# Mutating a nanobody against elongation factor P

The target was elongation factor P from *Petrotoga mobilis*: MIDVGDLRKGDMIVYQNEMYRVIEANKHFMGRGSGLIRTRLKSVITGLIKEVSFSSGEKVEEADISFRKAQYLYNDGDHYYFMLLDTYEQYSLPAQELEDEKFYLTENLEVDLIFFNGNPVSIQLPTVVVLTVIDTEPNFKGNTVSGGGKPATLETGLKTTVPFFVERGQKIKVDTRTGDYLERA

The starting nanobody, numbered sequentially along its chain, was: EVQLVESGGGVVQPGRSLRLSCAASGFIGFFDLFHWVRQAPGKGLEWIGNIGFFGTTDYNPSLKSLVTISRDDSTNTLYLQMNSLRAEDTAIYYCARSRLRFGKEITIGDFDSWGKGTLVTVSS

The two are predicted to dock like this:
Amino acid sequence: MIDVGDLRKGDMIVYQNEMYRVIEANKHFMGRGSGLIRTRLKSVITGLIKEVSFSSGEKVEEADISFRKAQYLYNDGDHYYFMLLDTYEQYSLPAQELEDEKFYLTENLEVDLIFFNGNPVSIQLPTVVVLTVIDTEPNFKGNTVSGGGKPATLETGLKTTVPFFVERGQKIKVDTRTGDYLERA
Amino acid sequence: EVQLVESGGGVVQPGRSLRLSCAASGFIGFFDLFHWVRQAPGKGLEWIGNIGFFGTTDYNPSLKSLVTISRDDSTNTLYLQMNSLRAEDTAIYYCARSRLRFGKEITIGDFDSWGKGTLVTVSS
């Protein structure tokens, strides 16, 4: 537990059962009463920012969480394997932990490996990755197109909608937060 | 993919206490949150509270003096302790899971695994 008056940018806390990084913390005095600590908190997992004002004297739980740069190596169906870029130590995570993230992992992709109490618990993907289209409808005009795109399957199994000009074998940029097509790579 | 099974419901007299259980099977991820939700006859879903990986809890402010959520990691079982039960606590009680995802706030609509529920009837 830490006094909210001691919160600083970069501190990691638990708030409402979610882990946050403090991105701003400012003391604010109101008249003759006790002060407030106005914070902006960025969720570790969702990336959403929440503005929270704490009263002076409140306490919050610190989170013992850290991020280390790593490279995805391979998976064996049950575990995904990563290597730290600074020490070359290898770590694995169960596939079930990465049920969404696995659709963006290609060999050698750099990620942040998330540690809690010295143990790896999850990853944080870069916001954009490049993936190869392995299946989509041929780009024929004149009879079948409605709406803004067509379904495609990418090399990782990710399914998304692409513009009609995208063809099998092409590389595309994908937003890892939404799974959406961004542009040709 | 987690399966959730509630138990412990039944008929109970007003003023009594009751503990519900939710047995979780399958993989429990580091960032999963587990929730208790209830639905009284003819009403919508009401969130009771949740428990996270660290055993920390968050509660609906209107219910927080009446309930306690806890977790036994050795059996992967979640508990809802309800005290001083009243007729208005009659409801089907569900446990449910949410998984934190980028860009999404957690709402009841985002709970992706649900138990079948257990009925609690508070009557004399």

All structures and binding outcomes described here were predicted, not measured.

## K104R

The first candidate, K104R, was predicted to bind about as well as the starting design, which remained the reference (the best design so far). In the binder's CDR3, lysine and arginine alike only grazed target Thr46 and Leu48. Exchanging positive side chains at so peripheral a site probably mattered little, although some contacts shifted elsewhere.

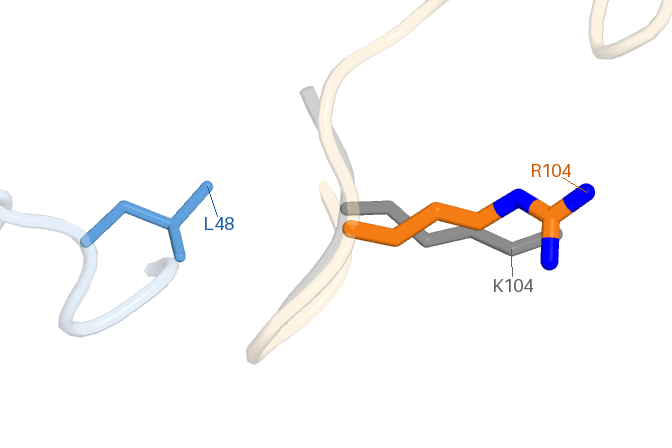
K104R beside target Leu48, with the old side chain in gray, the new one in orange and the target in blue. These views use one predicted model apiece and draw its polar contacts as dashes; the text goes by what most predictions agree on, which may be fewer bonds.

## F31R, D58E and L100R

The candidate carrying F31R, D58E and L100R was predicted to bind more loosely than the reference and was dropped. Binder Phe31 had rested against target Met19, Ile45 and Ser122, binder Asp58 against target Gln16, and binder Leu100 against target Glu18, Ile45 and Thr46. The mutant could not be placed reliably. Crowding charged arginines around the nonpolar Ile45 may have been costly, but no mutation was tested alone.

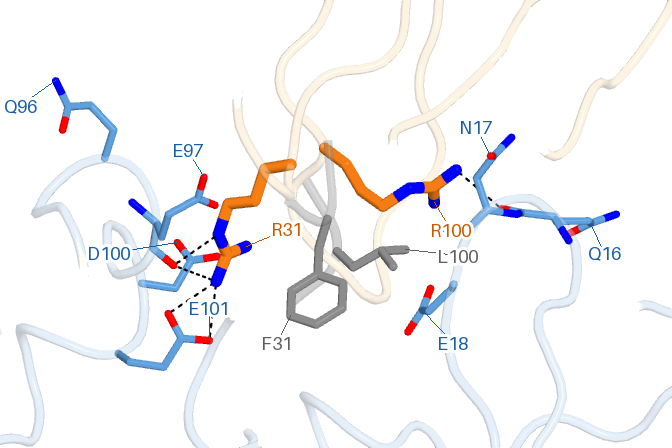
F31R and L100R, with target residues including Gln16, Glu18, Glu97 and Asp100.

## F54I, L100W and R101N

Next came F54I, L100W and R101N, which together lowered predicted affinity and were discarded. In the reference, Phe54 of CDR2 covered target Val14, Met19 and Phe116, while binder Arg101 formed a salt bridge with target Asp100. No dependable arrangement emerged for the mutant. A lost aromatic face, excess bulk at position 100 or the missing charge could each have contributed.

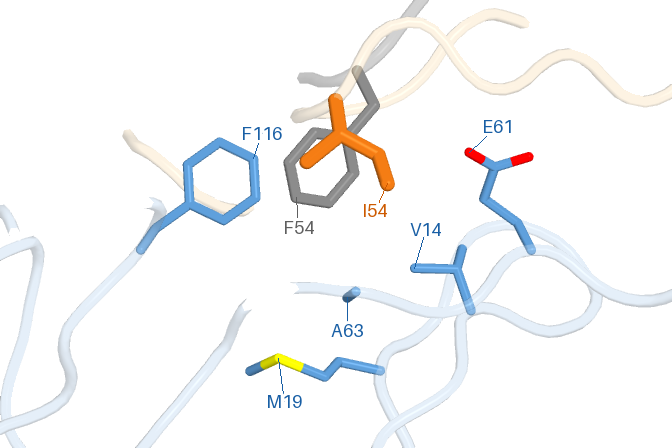
F54I with target Val14, Met19, Glu61, Ala63 and Phe116.

## I28F, F31L and F102Q

When I28F, F31L and F102Q entered the binder, predicted affinity rose, and this candidate became the reference. Position 28 had no steady target contact before or after. Binder Leu31 kept target Ile45 but gave up Met19 and Ser122, while binder Gln102 kept target Arg177 but left Thr46 and Gly47.

Elsewhere, binder Phe30 traded target Phe116 for Ile114 and Ser122, and binder Arg97 gained a salt bridge to target Glu99. A smaller neighbor may have let Phe30 settle differently, though the gain could be credited only to the mutations as a set.

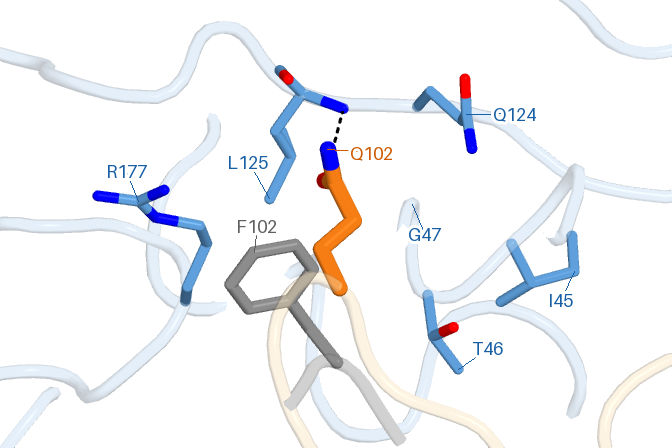
F102Q with target residues including Thr46, Gly47 and Arg177.

## G52T, F54K and R101Q

Under G52T, F54K and R101Q, the modelled interface became far weaker, and the reference stood. Binder Gly52 had lain just within reach of target Asn17, where threonine might not fit. F54K put a charge where the ring had covered a hydrophobic patch, and R101Q removed a charged partner of target Asp100. Without a trustworthy structure, these remained possible causes that could not be separated.

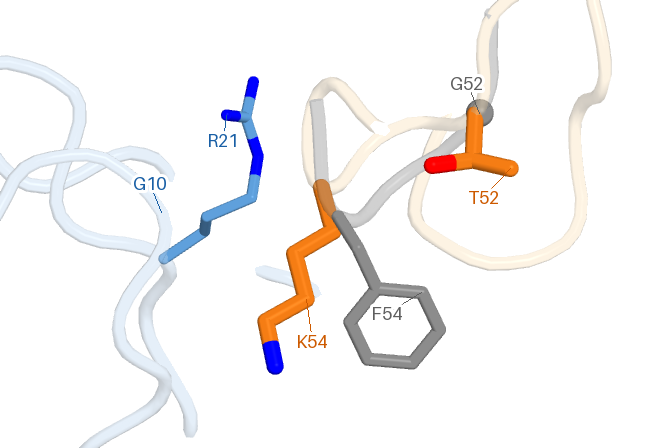
F54K and G52T, with the old binder laid onto the new pose and target Gly10 and Arg21 drawn.

## K104R in the new background

In models of the complex, K104R now bound slightly more favorably than the reference and was carried forward. Binder Arg104 merely brushed target Thr46 and Leu48, as lysine had, so the contacts did not explain the small gain.

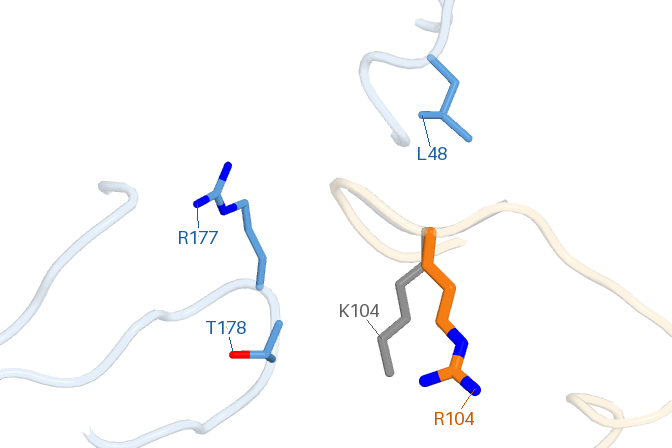
K104R with target Leu48, Arg177 and Thr178.

## L33T

Prediction placed L33T slightly below the reference, so leucine stayed. Leu33 in CDR1 had packed against target Asn17, which the shorter threonine scarcely reached. The leucine's length therefore seemed useful, even against a polar partner.

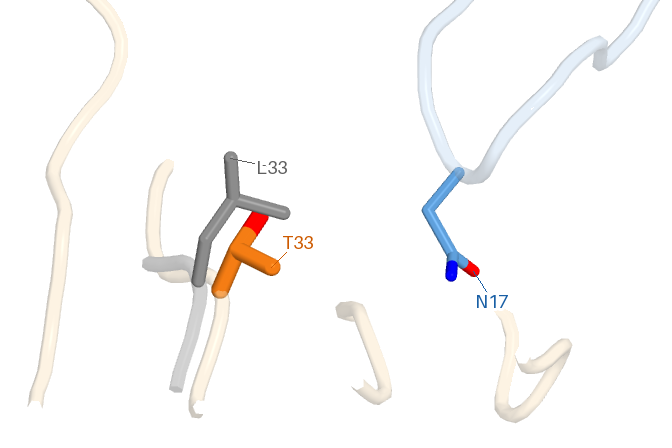
L33T beside target Asn17.

## R99W

The R99W candidate was predicted to be a far looser binder and was rejected. Arg99 in CDR3 had hydrogen-bonded to the backbone of target Glu97 and formed salt bridges with target Asp100 and Glu101. The tryptophan variant yielded no reliable binding geometry. A bulky, neutral ring cannot replace arginine's charge, which probably mattered greatly against this acidic helix.

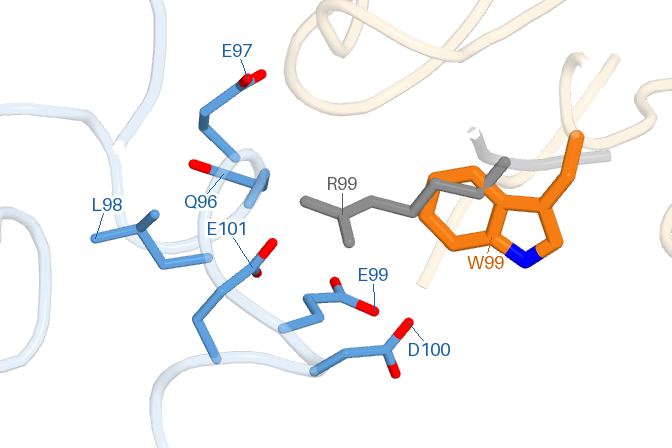
R99W with the target stretch from Gln96 to Glu101.

## T56Y

With T56Y, computed affinity was slightly lowered, and threonine was retained. Thr56 in CDR2 had hydrogen-bonded to target Asn17 through both backbone and side chain. Tyrosine kept the backbone bond, packed against target Val14 and Glu61, and hydrogen-bonded to the latter. However, the side-chain bond to Asn17 vanished, as did that from binder Asn50. The new contacts apparently did not quite repay the disturbance.

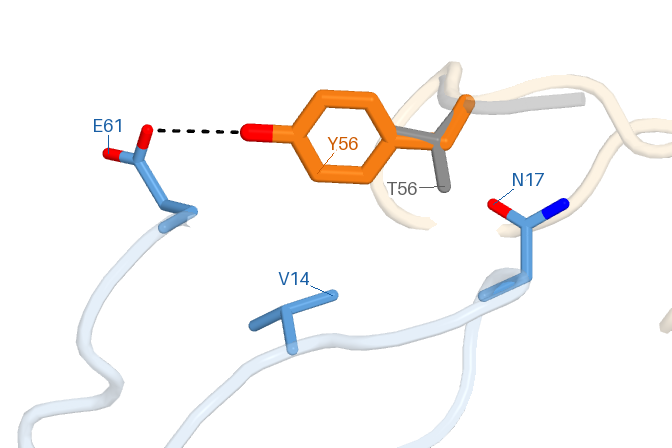
T56Y with target Val14, Asn17 and Glu61.

## S98A

Putting S98A into the binder raised its predicted affinity, making this candidate the reference. Neither side chain touched the target steadily, but binder Phe27 gained a backbone hydrogen bond to target Gln96. Position 98 lies between binder Arg97 and Arg99, so removing its hydroxyl may have helped CDR3 present them to the acidic helix. Any such effect was indirect.

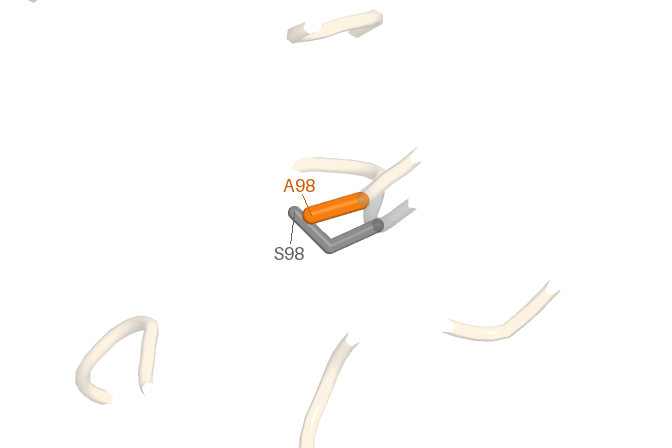
S98A, with no target residue near enough to be drawn.

## I106P

Under I106P, the predicted interface weakened, and the mutation was set aside. This CDR3 position made no lasting target contact with either residue, and the contacts gained elsewhere did not account for the decline. Proline restricts the backbone and lacks an amide hydrogen, so it may have disfavored the loop's binding shape.

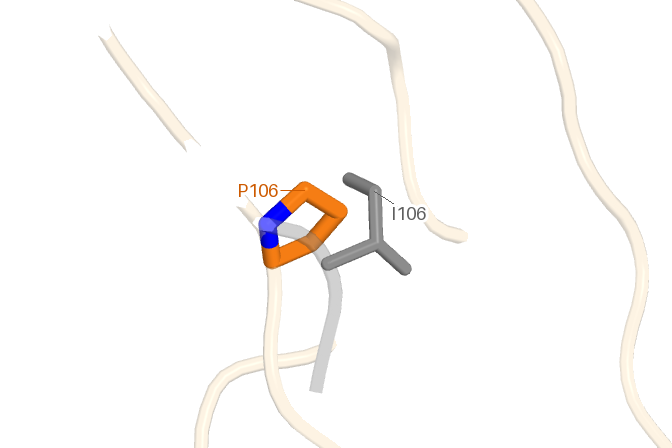
I106P, with no target residue close enough to appear.

## R104K

In the modelled complex, the reversion R104K bound about as favorably as the reference, which kept its arginine. Lysine still skimmed target Thr46 and Leu48 but lost a marginal approach to target Arg177. Taken with the earlier exchanges, this suggested at most a faint preference between the two residues.

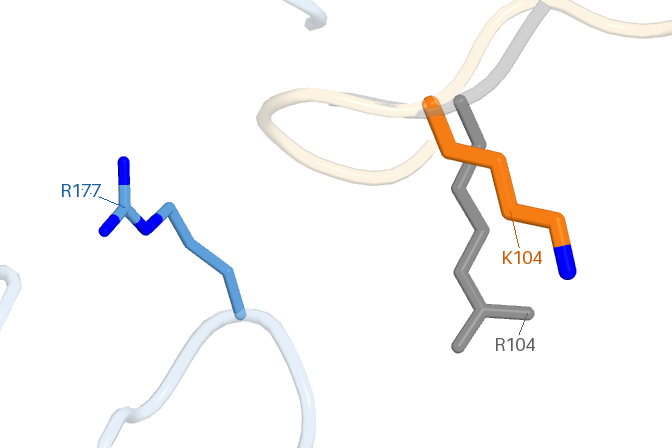
R104K beside target Arg177.

## F27I

F27I fell below the reference in predicted binding and was not kept. Phe27 in CDR1 had lain against target Pro94, Gln96 and Glu97. Isoleucine held the latter pair but lost Pro94 and the backbone hydrogen bond to Gln96. Aromatic rings often stack well on proline, and the shorter, branched side chain probably could not cover the same surface.

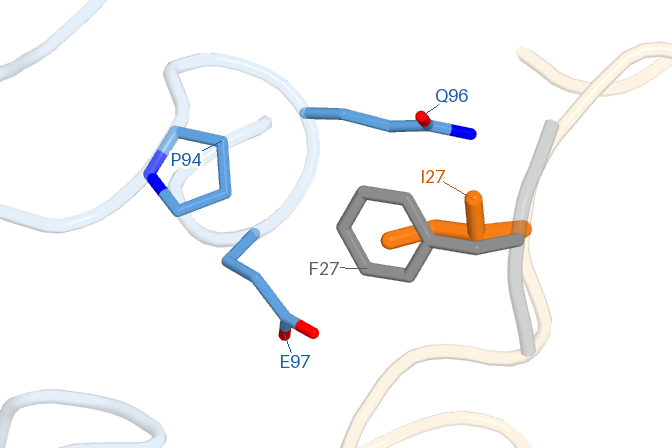
F27I with target Pro94, Gln96 and Glu97.

## L100I

The L100I candidate was expected to bind more loosely, so leucine remained. Both isomers packed against target Glu18 and Ile45, but binder Phe27 lost its backbone bond to target Gln96, and binder Phe30 lost target Ile65. Branching nearer the backbone may have nudged CDR3 and altered how the neighboring CDR1 sat.

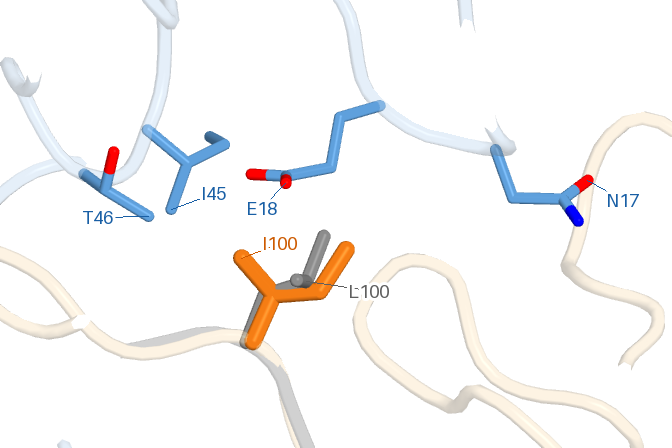
L100I with target Asn17, Glu18, Ile45 and Thr46.

## R97H

Next was R97H, which sharply lowered predicted affinity and was discarded. Binder Arg97 had formed a salt bridge with target Glu99, whereas histidine made no steady contact. Binder Phe30 also moved from target Ile65 and Ile114 to Phe116. Shorter and mostly uncharged at neutral pH, histidine presumably lacked both the reach and the charge that the acidic helix favored.

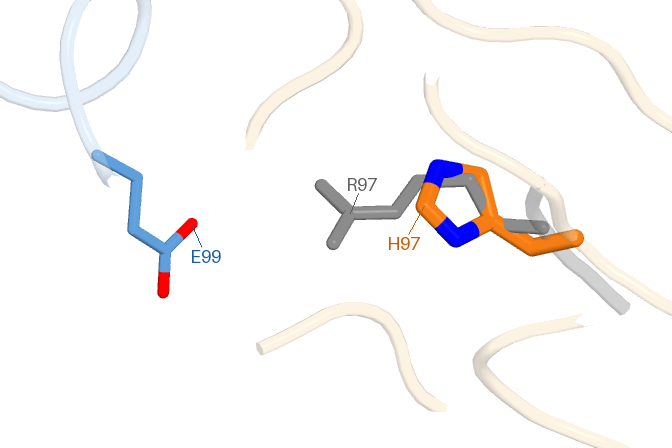
R97H beside target Glu99.

## T56S, A98S and Q102R

When T56S, A98S and Q102R were introduced together, computed affinity fell, and the reference was unchanged. Binder Ser56 preserved the hydrogen bonds to target Asn17, while A98S undid an earlier gain without touching the target. Binder Arg102 added hydrogen bonds to target Thr176 and the backbone of Leu125, but brought its positive charge close to target Arg177. The reversion and the repulsion were both plausible causes.

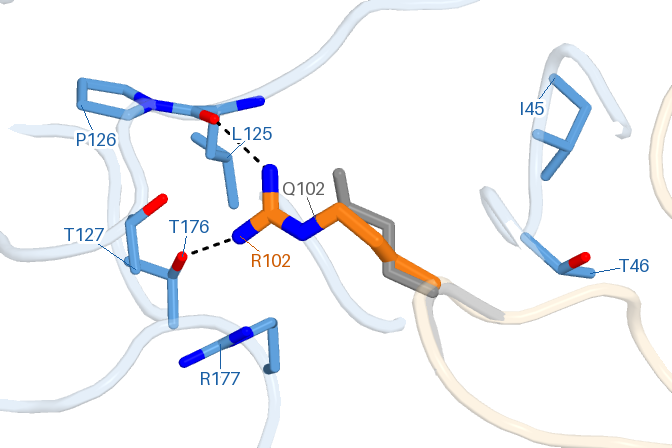
Q102R with target residues including Leu125, Thr176 and Arg177.

## E105L

Under E105L, the modelled interface grew weaker, so glutamate stayed. Either residue at this CDR3 position packed against target Leu48, and matching leucine with leucine brought no new partner. Meanwhile, binder Asp58 lost target Gln16, and binder Leu100 lost target Glu18. The glutamate may have helped organize its arginine-rich loop, but the local contacts offered no explanation.

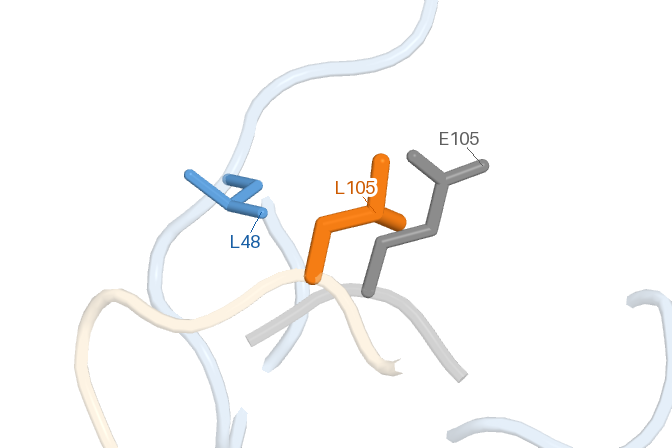
E105L beside target Leu48.

## N50S

In the computed complex, N50S bound about as favorably as the reference and was not adopted. Serine in CDR2 still hydrogen-bonded to target Asn17, suggesting that another small polar residue could serve. Binder Arg101 lost its salt bridge to target Asp100, and binder Phe27 its backbone bond to target Gln96, so neither interaction appeared indispensable.

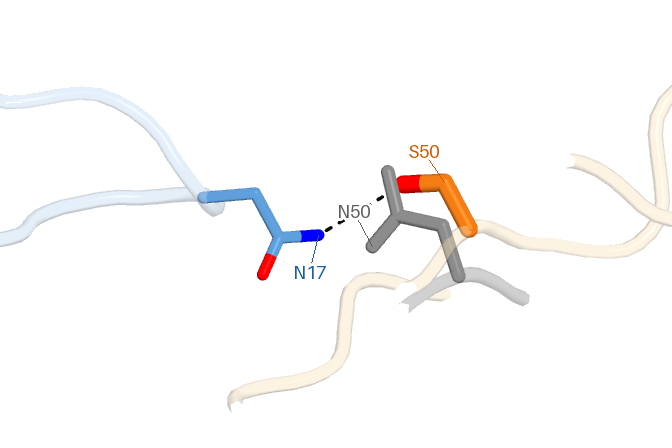
N50S beside target Asn17.

## Q102R

On its own, Q102R ranked below the reference in predicted binding and was dropped. Like glutamine, binder Arg102 packed against target Arg177, and it added a hydrogen bond to the backbone of target Leu125. Binder Phe27 again lost its backbone bond. The cost of placing positive side chains together may have outweighed the added bond.

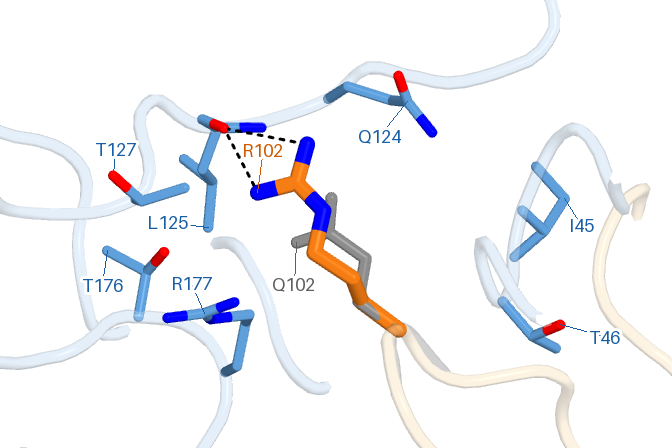
Q102R with target residues including Gln124, Leu125 and Arg177.

## The final design

The best design was the S98A candidate, which carried I28F, F31L, S98A, F102Q and K104R. It was predicted to bind far better than the start, with moderate confidence in the modelled interface.

Its sequence was: EVQLVESGGGVVQPGRSLRLSCAASGFFGFLDLFHWVRQAPGKGLEWIGNIGFFGTTDYNPSLKSLVTISRDDSTNTLYLQMNSLRAEDTAIYYCARARLRQGREITIGDFDSWGKGTLVTVSS

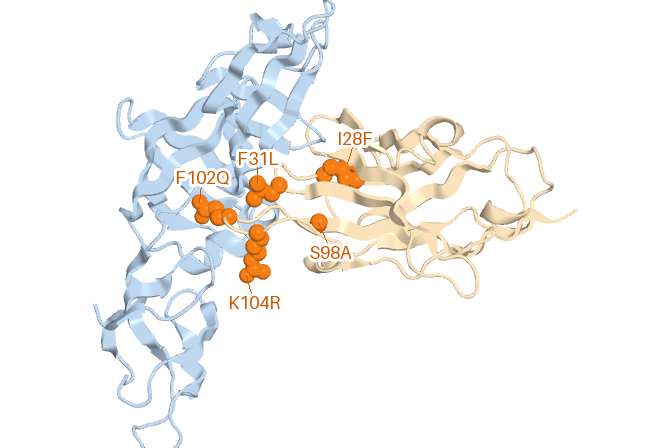
The whole final complex, with the target in pale blue, the binder in pale orange and side chains that differ from the start as orange spheres.

## What this target wanted from a binder

The predictions most clearly favored long, positive side chains facing the target's acidic helix. Binder Arg97 paired with target Glu99, and binder Arg99 with target Asp100 and Glu101. Replacing either arginine with the ring tested there caused a large predicted loss.

They also favored well-fitted hydrophobic packing. Binder Phe27 outperformed isoleucine beside target Pro94, and binder Leu100 outperformed its isomer beside target Ile45. Binder Phe30, Phe53 and Phe54 covered the nonpolar surface around target Met19 and Phe116, although none was tested alone. Around target Asn17, the models favored compact hydrogen-bonding residues at binder positions 50 and 56, with a slight preference for leucine over threonine at 33.

Within CDR3, alanine was preferred to serine at 98, while 104 accepted lysine or arginine. The predictions argued against arginine at 102, leucine at 105, proline at 106 and, less certainly, positive charges at the hydrophobic positions 31, 54 and 100.